The binder covers a surface of the Xcc1710-like domain-containing protein from Gammaproteobacteria made up of a helix, the strands beside it and a stretch near the N terminus. The binder is a 64-residue miniprotein. Every structure and binding outcome here comes from prediction, not measurement.

Target sequence: MKFSADLIDSPYLITAYEAGRIRLGEETLEHNLLLMPERLREPWPVQAIGELTPEMLEQFIAHRPDVVLFGTGAQQQFPPPALFAPLMKAGIGHEVMSTAAACRTYNILMGEGRPVLAALIL

Starting binder: MRYYRLAAVTEQLEKLGRFGPGSGSLDPDNERAVRRFLDEQIAAATDPDDRQAIEALKRILFRR

Computed backbone of the complex, before any changes:
């Protein structure tokens, strides 16, 4: 089973989310987050999706994700398409959605063994 | 548990075949079954965040 007891215990599995707060395994965090299964779990010093630049996204390429999920907070926001040019040029997929939706998609992709990077504004 | 509803999606994806790391395309019969299943989940979704998540998953899985 993809959601076995092993996955439920993972510190990279999102087990709960609400505005301003996310639970990874049994730990609760209250800062914005960059997350990749077994590769990346660090604070993301971005307060709003509008702060993002292509140069900031270019830094994600070094992590070698297959796809980047942007969680834009309680509601889906729509950054300019030009922002994503570095990811598109590198052949990295991207999706922009509410953070609640991003958490759900992230968990499914993690369960499939995909190298997903979630960039989450809580 | 908010992600609990999507556990059924993961279980069905496992039954229909896997999209493993660095994988090529799915077997065509499994690909059609996965697409049909996701379309059914999108149509049945009542939570907008669930629908958005499954729509994004579909785009990710079938981009290639």
């Amino acid at each position: 089973m993809k959601f076995s007891a092993d996955l439920i215990d993972s510190p990279y599995l999102i087990t709960a989310y609400e505005a301003g707060r996310i639970r990874l395994g049994e730990e609760t965090l209250e800062h914005n987050l960059l997350l990749m299964p077994e590769r990346l779990r660090e604070p993301w010093p971005v307060q709003a999706i509008g702060e993002l630049t292509p140069e900031m996204l270019e830094q994600f390429i070094a992590h070698r994700p297959d796809v980047v999920l942007f969680g834009t907070g309680a509601q889906q926001q729509f950054p300019p398409p030009a922002l994503f040019a570095p990811l598109m040029k590198a052949g990295i997929g991207h999706e922009v959605m509410s953070t609640a939706a991003a958490c759900r998609t992230y968990n499914i992709l993690m369960g499939e063994g995909r190298p997903v990077l979630a960039a989450l504004i809580l | 548990m908010r992600y609990y509803r999507l556990a059924a999606v993961t279980e069905q994806l496992e039954k229909l075949g896997r999209f493993g790391p660095g994988s090529g395309s799915l077997d065509p019969d499994n690909e059609r079954a996965v697409r049909r299943f996701l379309d059914e989940q999108i149509a049945a979704a009542t939570d907008p965040d669930d629908r958005q998540a499954i729509e994004a998953l579909k785009r990710i899985l079938f981009r290639r």

At the start, the binder's third helix lies against target M97, A101, T105, I108 and L109, while binder D47 and D50 form salt bridges with target R104. Each candidate mutates the baseline, the best design so far, and mutation positions always refer to the binder.

Relative to the starting design, M to H at position 1 is predicted to bind better. The methionine, at the tip of the N-terminal loop, has no steady contact, and the histidine only grazes target T15. Binder R18 also gains a salt bridge with target E112, so the benefit may be indirect. This candidate becomes the baseline.

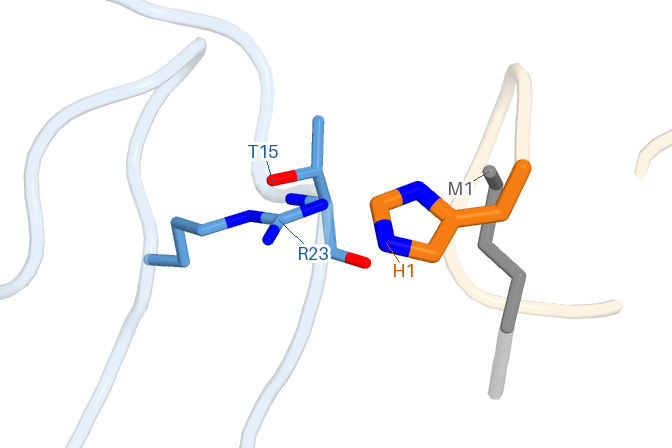
M to H at position 1 near target T15 and R23, with the old side chain gray, the new one orange and target residues blue. Dashes in these pictures mark polar contacts in a single prediction; the text follows the consensus of the predictions, so the two can differ.

The next candidate pairs E to Q at position 14 with Q to L at position 52, and as far as predicted binding goes, it is strongly detrimental. In the first helix, position 14 trades a glancing contact with target F3 for a hydrogen bond to the backbone of target G111. In the third helix, Q52 hydrogen-bonds to target Q76 and S98 and rests against Q76, M97 and A101. Leucine cannot make those side-chain hydrogen bonds and only brushes A101. That loss is a plausible cause, though the mutations are not separated.

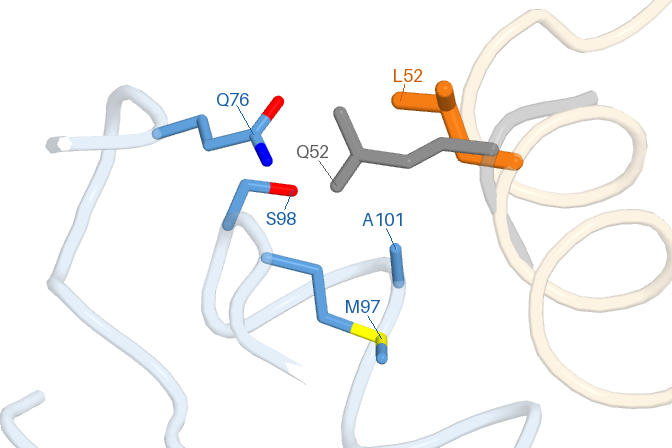
Q to L at position 52, with target Q76, M97, S98 and A101.

What R to L at position 2 and E to R at position 14 do to predicted binding is strengthen it greatly. R2 leans on target I8, whereas L2 settles against target I14, T15 and A16 and forms a backbone-to-backbone hydrogen bond with T15. R14 makes a salt bridge with target E112, taking over from binder R18. Binder Y3 picks up target I8, while binder L6 leaves target R104 and binder Q52 loses its hydrogen bond to target Q76. Nonpolar packing on the strand and a charge suited to E112 could both help, and neither can claim the credit alone. Both mutations enter the baseline.

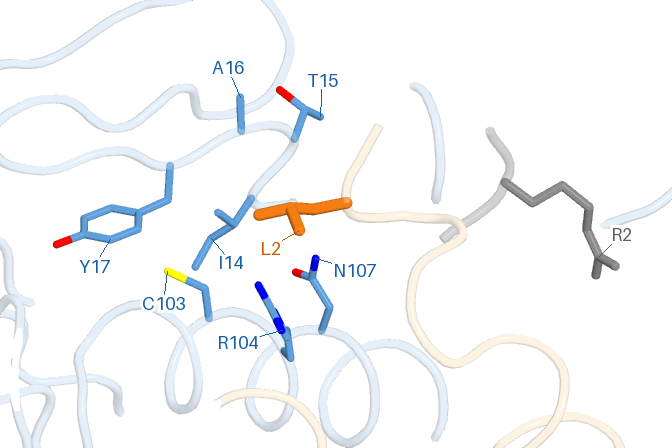
R to L at position 2, with target I14, T15, A16, Y17 and R104 among the residues drawn.

Think of K to A at position 15 with P to A at position 21 as a predicted downgrade to binding. Neither site, in the first helix and the following loop respectively, touches the target steadily before or after. The contacts do not explain the result, and the baseline stays.

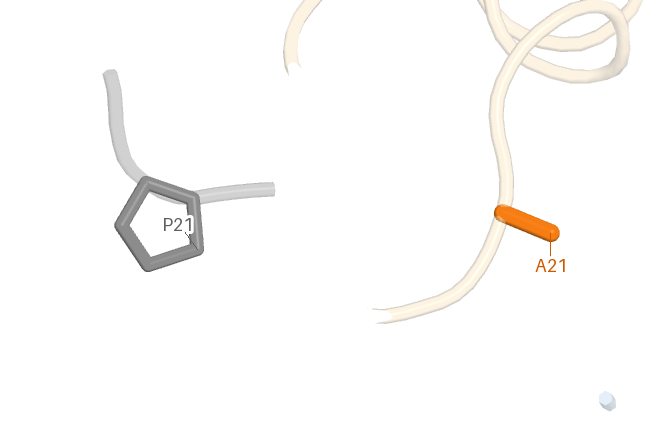
P to A at position 21, with no target residue close enough to draw.

Relative to the baseline, R to K at position 5 with L to D at position 57 is predicted to bind far worse. No reliable pose emerges. In the baseline, R5 in the N-terminal loop lies against target R104 despite their like charges, and L57 in the third helix packs against target I108. Lysine keeps the positive charge, while aspartate brings a charge to a nonpolar contact, making it the likelier but unproven culprit.

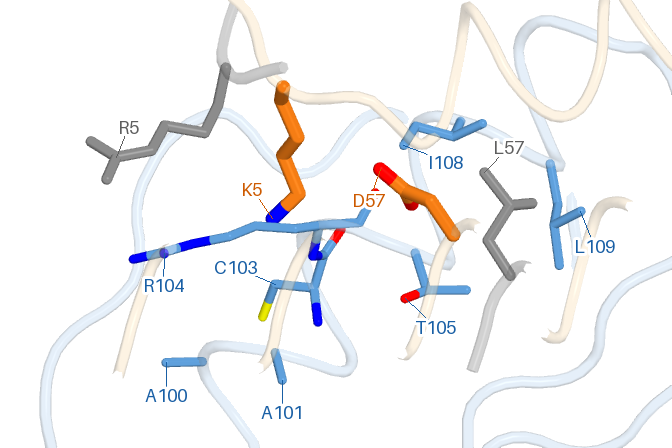
L to D at position 57 and R to K at position 5, laid onto the baseline pose near target R104, I108 and L109.

For predicted binding, P to A at position 21 on its own is detrimental. This loop position again has no steady contact. Binder R14 and F19 both lose hold of target E112, despite new packing by binder T10, L13 and L57 on target F3, E112 and L109, respectively. Proline's rigidity may help position the neighboring residues, and its loss could account for the earlier result with two alanines.

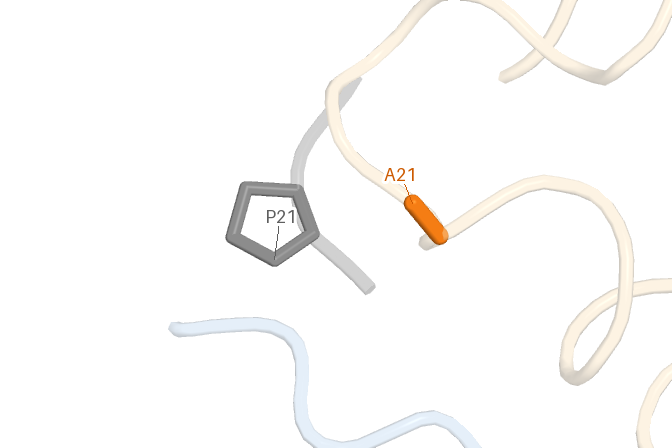
P to A at position 21, with no target residue in drawing range.

Together, F to L at position 19 and A to L at position 44 are predicted to leave binding about as it is. Leucine in the loop rests on target E112 as phenylalanine does, suggesting that the ring is dispensable. Position 44, in the second helix, makes no steady contact either way. Neither mutation is kept.

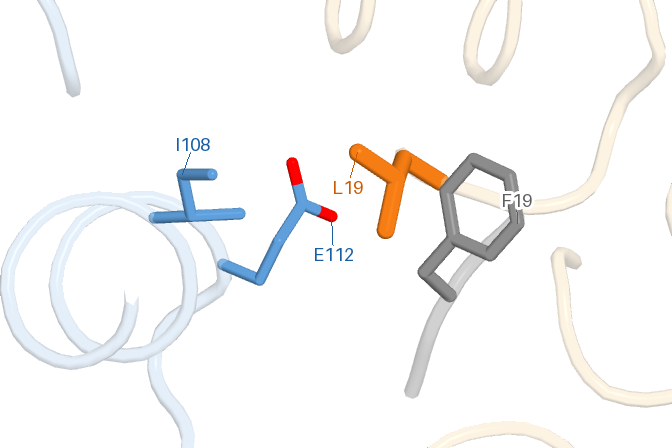
F to L at position 19, with target I108 and E112.

Think of D to N at position 50 with I to T at position 60 as a large downgrade to predicted binding. Both sit in the third helix. N50 still hydrogen-bonds to target R104 and lies against it, but a neutral amide cannot keep the salt bridge. Where I60 contacts target V67 and E95, the smaller, more polar threonine contacts V67 and L109. Among other shifts, binder R14 loses its salt bridge with target E112. Weaker charge pairing and poorer nonpolar packing may both contribute.

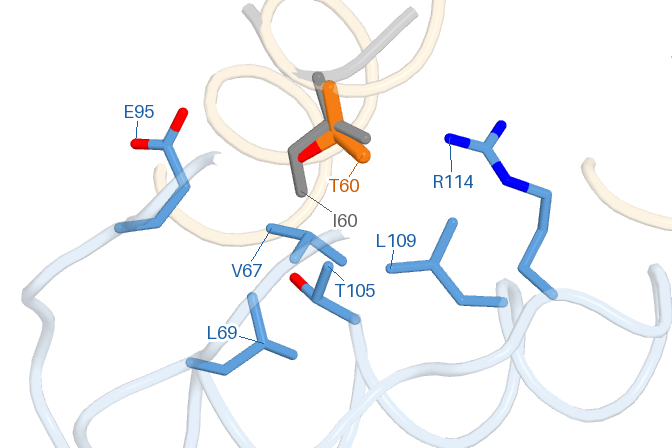
I to T at position 60, with target V67, L69, E95, T105, L109 and R114.

Compared with the baseline, Y to S at position 3 is expected to bind much worse. The tyrosine, in the N-terminal loop, nestles against target L7, I8 and L13, and serine holds none of them. Binder H1 also leaves target T15, and binder L2 loses its backbone hydrogen bond there. The large ring appears to cover a hydrophobic patch and anchor the loop around it.

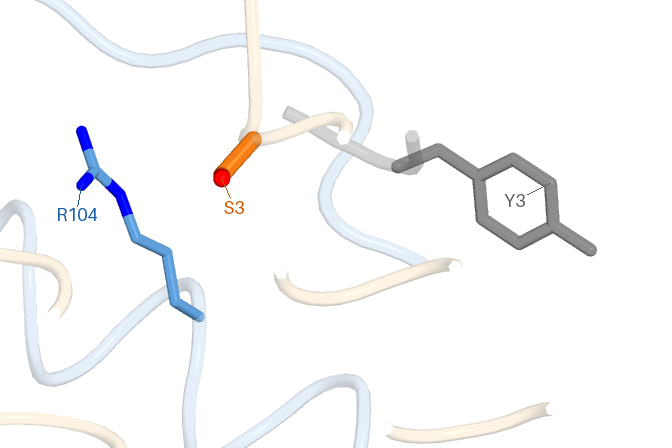
Y to S at position 3, with target R104.

As far as modelled binding goes, A to I at position 8 is strongly detrimental. Neither residue at this first-helix site contacts the target steadily, yet the N terminus rearranges. Binder Y3 gains contacts with target R104 and I108, binder H1 leaves target T15, and binder L2 loses target I14 and the backbone bond to T15. The bulkier, branched side chain may disturb how the binder presents this loop.

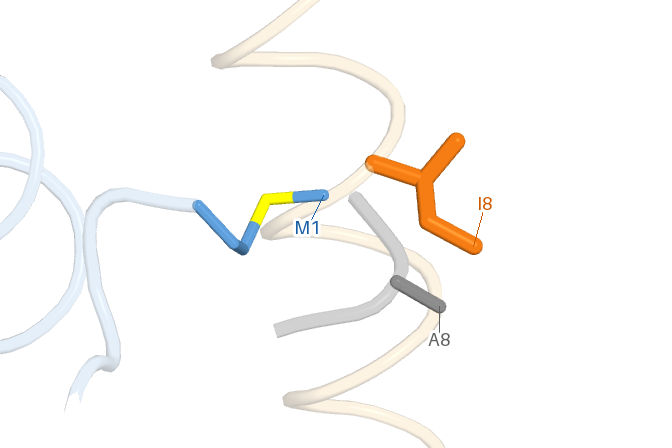
A to I at position 8, with target M1.

What Y to S at position 3 and R to E at position 36 do to predicted binding is weaken it sharply. Position 36, in the second helix, has no steady contact with either charge. The tyrosine's hydrophobic packing disappears again, along with the hold of binder H1 and L2's backbone on target T15. The serine alone is enough for a drop of this kind.

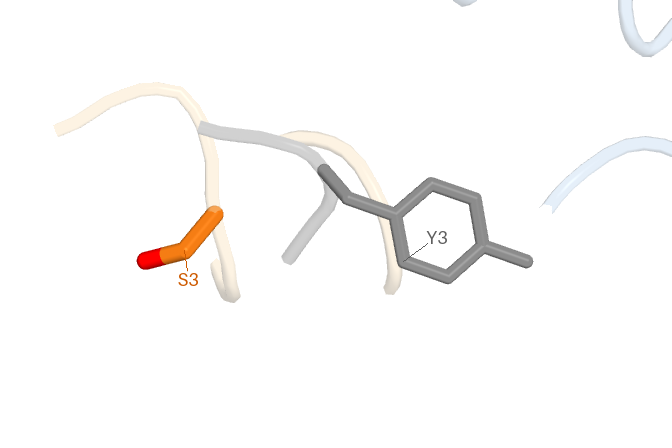
Y to S at position 3, with no target residue near enough to show.

Think of A to L at position 53 as a major predicted downgrade to binding. The alanine, in the third helix, sits against target A101, and its backbone hydrogen-bonds to target T105. With leucine, the binder finds no dependable pose. The two helices seem to meet too closely here to admit a larger side chain.

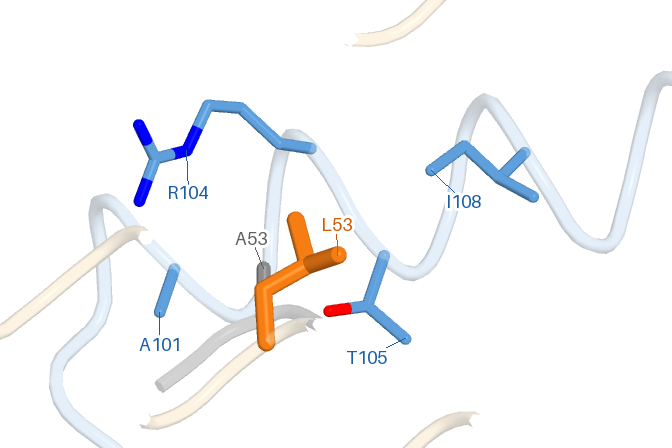
A to L at position 53, with target A101, R104, T105 and I108.

Relative to the baseline, I to V at position 60 is predicted to bind about the same. Valine contacts target L109 in place of V67 and E95, and binder Q52 slips off target A101. This third-helix site apparently tolerates a somewhat smaller nonpolar residue. The baseline keeps isoleucine.

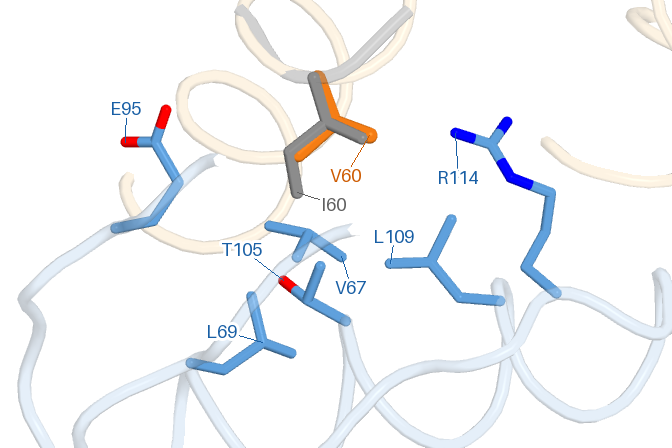
I to V at position 60, with target V67, L69, E95, T105, L109 and R114.

For predicted binding, Y to S at position 3 with S to P at position 25 is strongly detrimental. Position 25, in a loop, has no steady contact before or after. The tyrosine's packing and the backbone bond to target T15 are again lost. Binder R63 gains a hydrogen bond to the backbone of target D66 but approaches the like charge of target R114. Losing the tyrosine probably dominates.

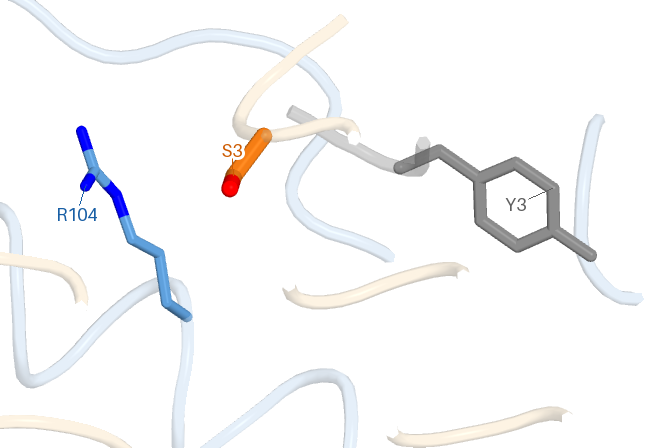
Y to S at position 3, with target R104.

Together, A to I at position 53 and A to N at position 56 are expected to weaken binding greatly. The two third-helix alanines lie against target A101 and against target E95 and M97, respectively, and the candidate has no trustworthy pose. Crowding at position 53 would fit the leucine result, so the asparagine's own effect remains unknown.

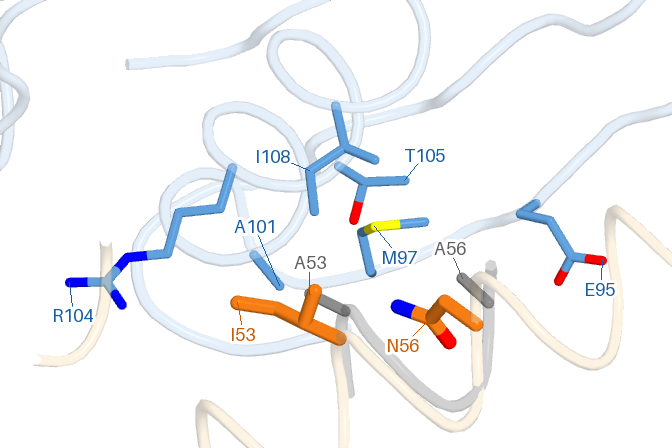
A to I at position 53 and A to N at position 56, with target E95, M97, A101, R104, T105 and I108.

Think of Q to D at position 52 with I to K at position 60 as a steep downgrade to predicted binding. The pose becomes uncertain. The shorter aspartate lacks the amide with which glutamine can bond to the backbone of target S98, and lysine brings a charge toward nonpolar target V67. Either third-helix mutation could be responsible.

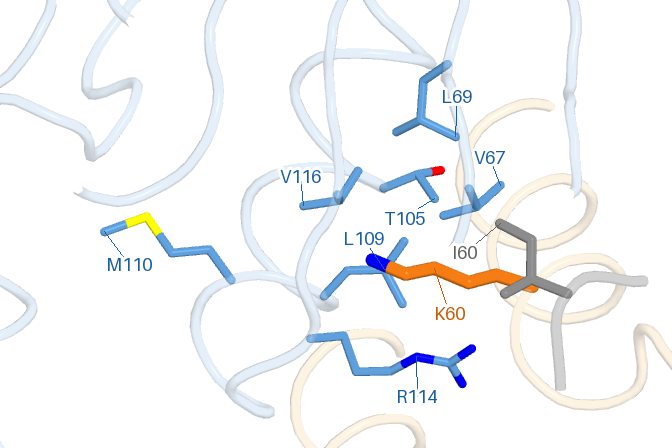
I to K at position 60, laid onto the baseline pose near target V67, L69, L109 and R114.

The best design overall carries M to H at position 1, R to L at position 2 and E to R at position 14. It is predicted to bind far better than the start, with a confidently modelled interface.

Final binder: HLYYRLAAVTEQLRKLGRFGPGSGSLDPDNERAVRRFLDEQIAAATDPDDRQAIEALKRILFRR

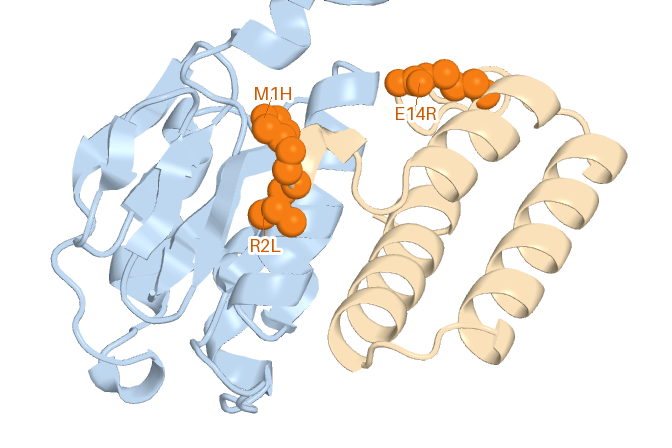
The final complex, with the target pale blue, the binder pale orange and side chains that differ from the start as orange spheres.

The predictions favor a binder that holds this target with both its N-terminal loop and its third helix. The clearest needs are a large side chain such as tyrosine at position 3, covering target L7, I8 and L13, and a small one at position 53, against target A101. Histidine at position 1, alanine at position 8 and proline at position 21 are also favored, probably in part indirectly. Position 60 accepts isoleucine or valine near target V67 and L109.

Preferences inferred from paired mutations are less certain: leucine at position 2 along target I14 to A16, arginine at position 14 for target E112, aspartate at position 50 alongside binder D47 for target R104, glutamine at position 52 for target S98, and leucine at position 57 for target I108. The models argue against shrinking position 3, adding bulk at positions 8 and 53, replacing the proline with alanine and, more tentatively, placing polar or charged side chains at positions 57 and 60.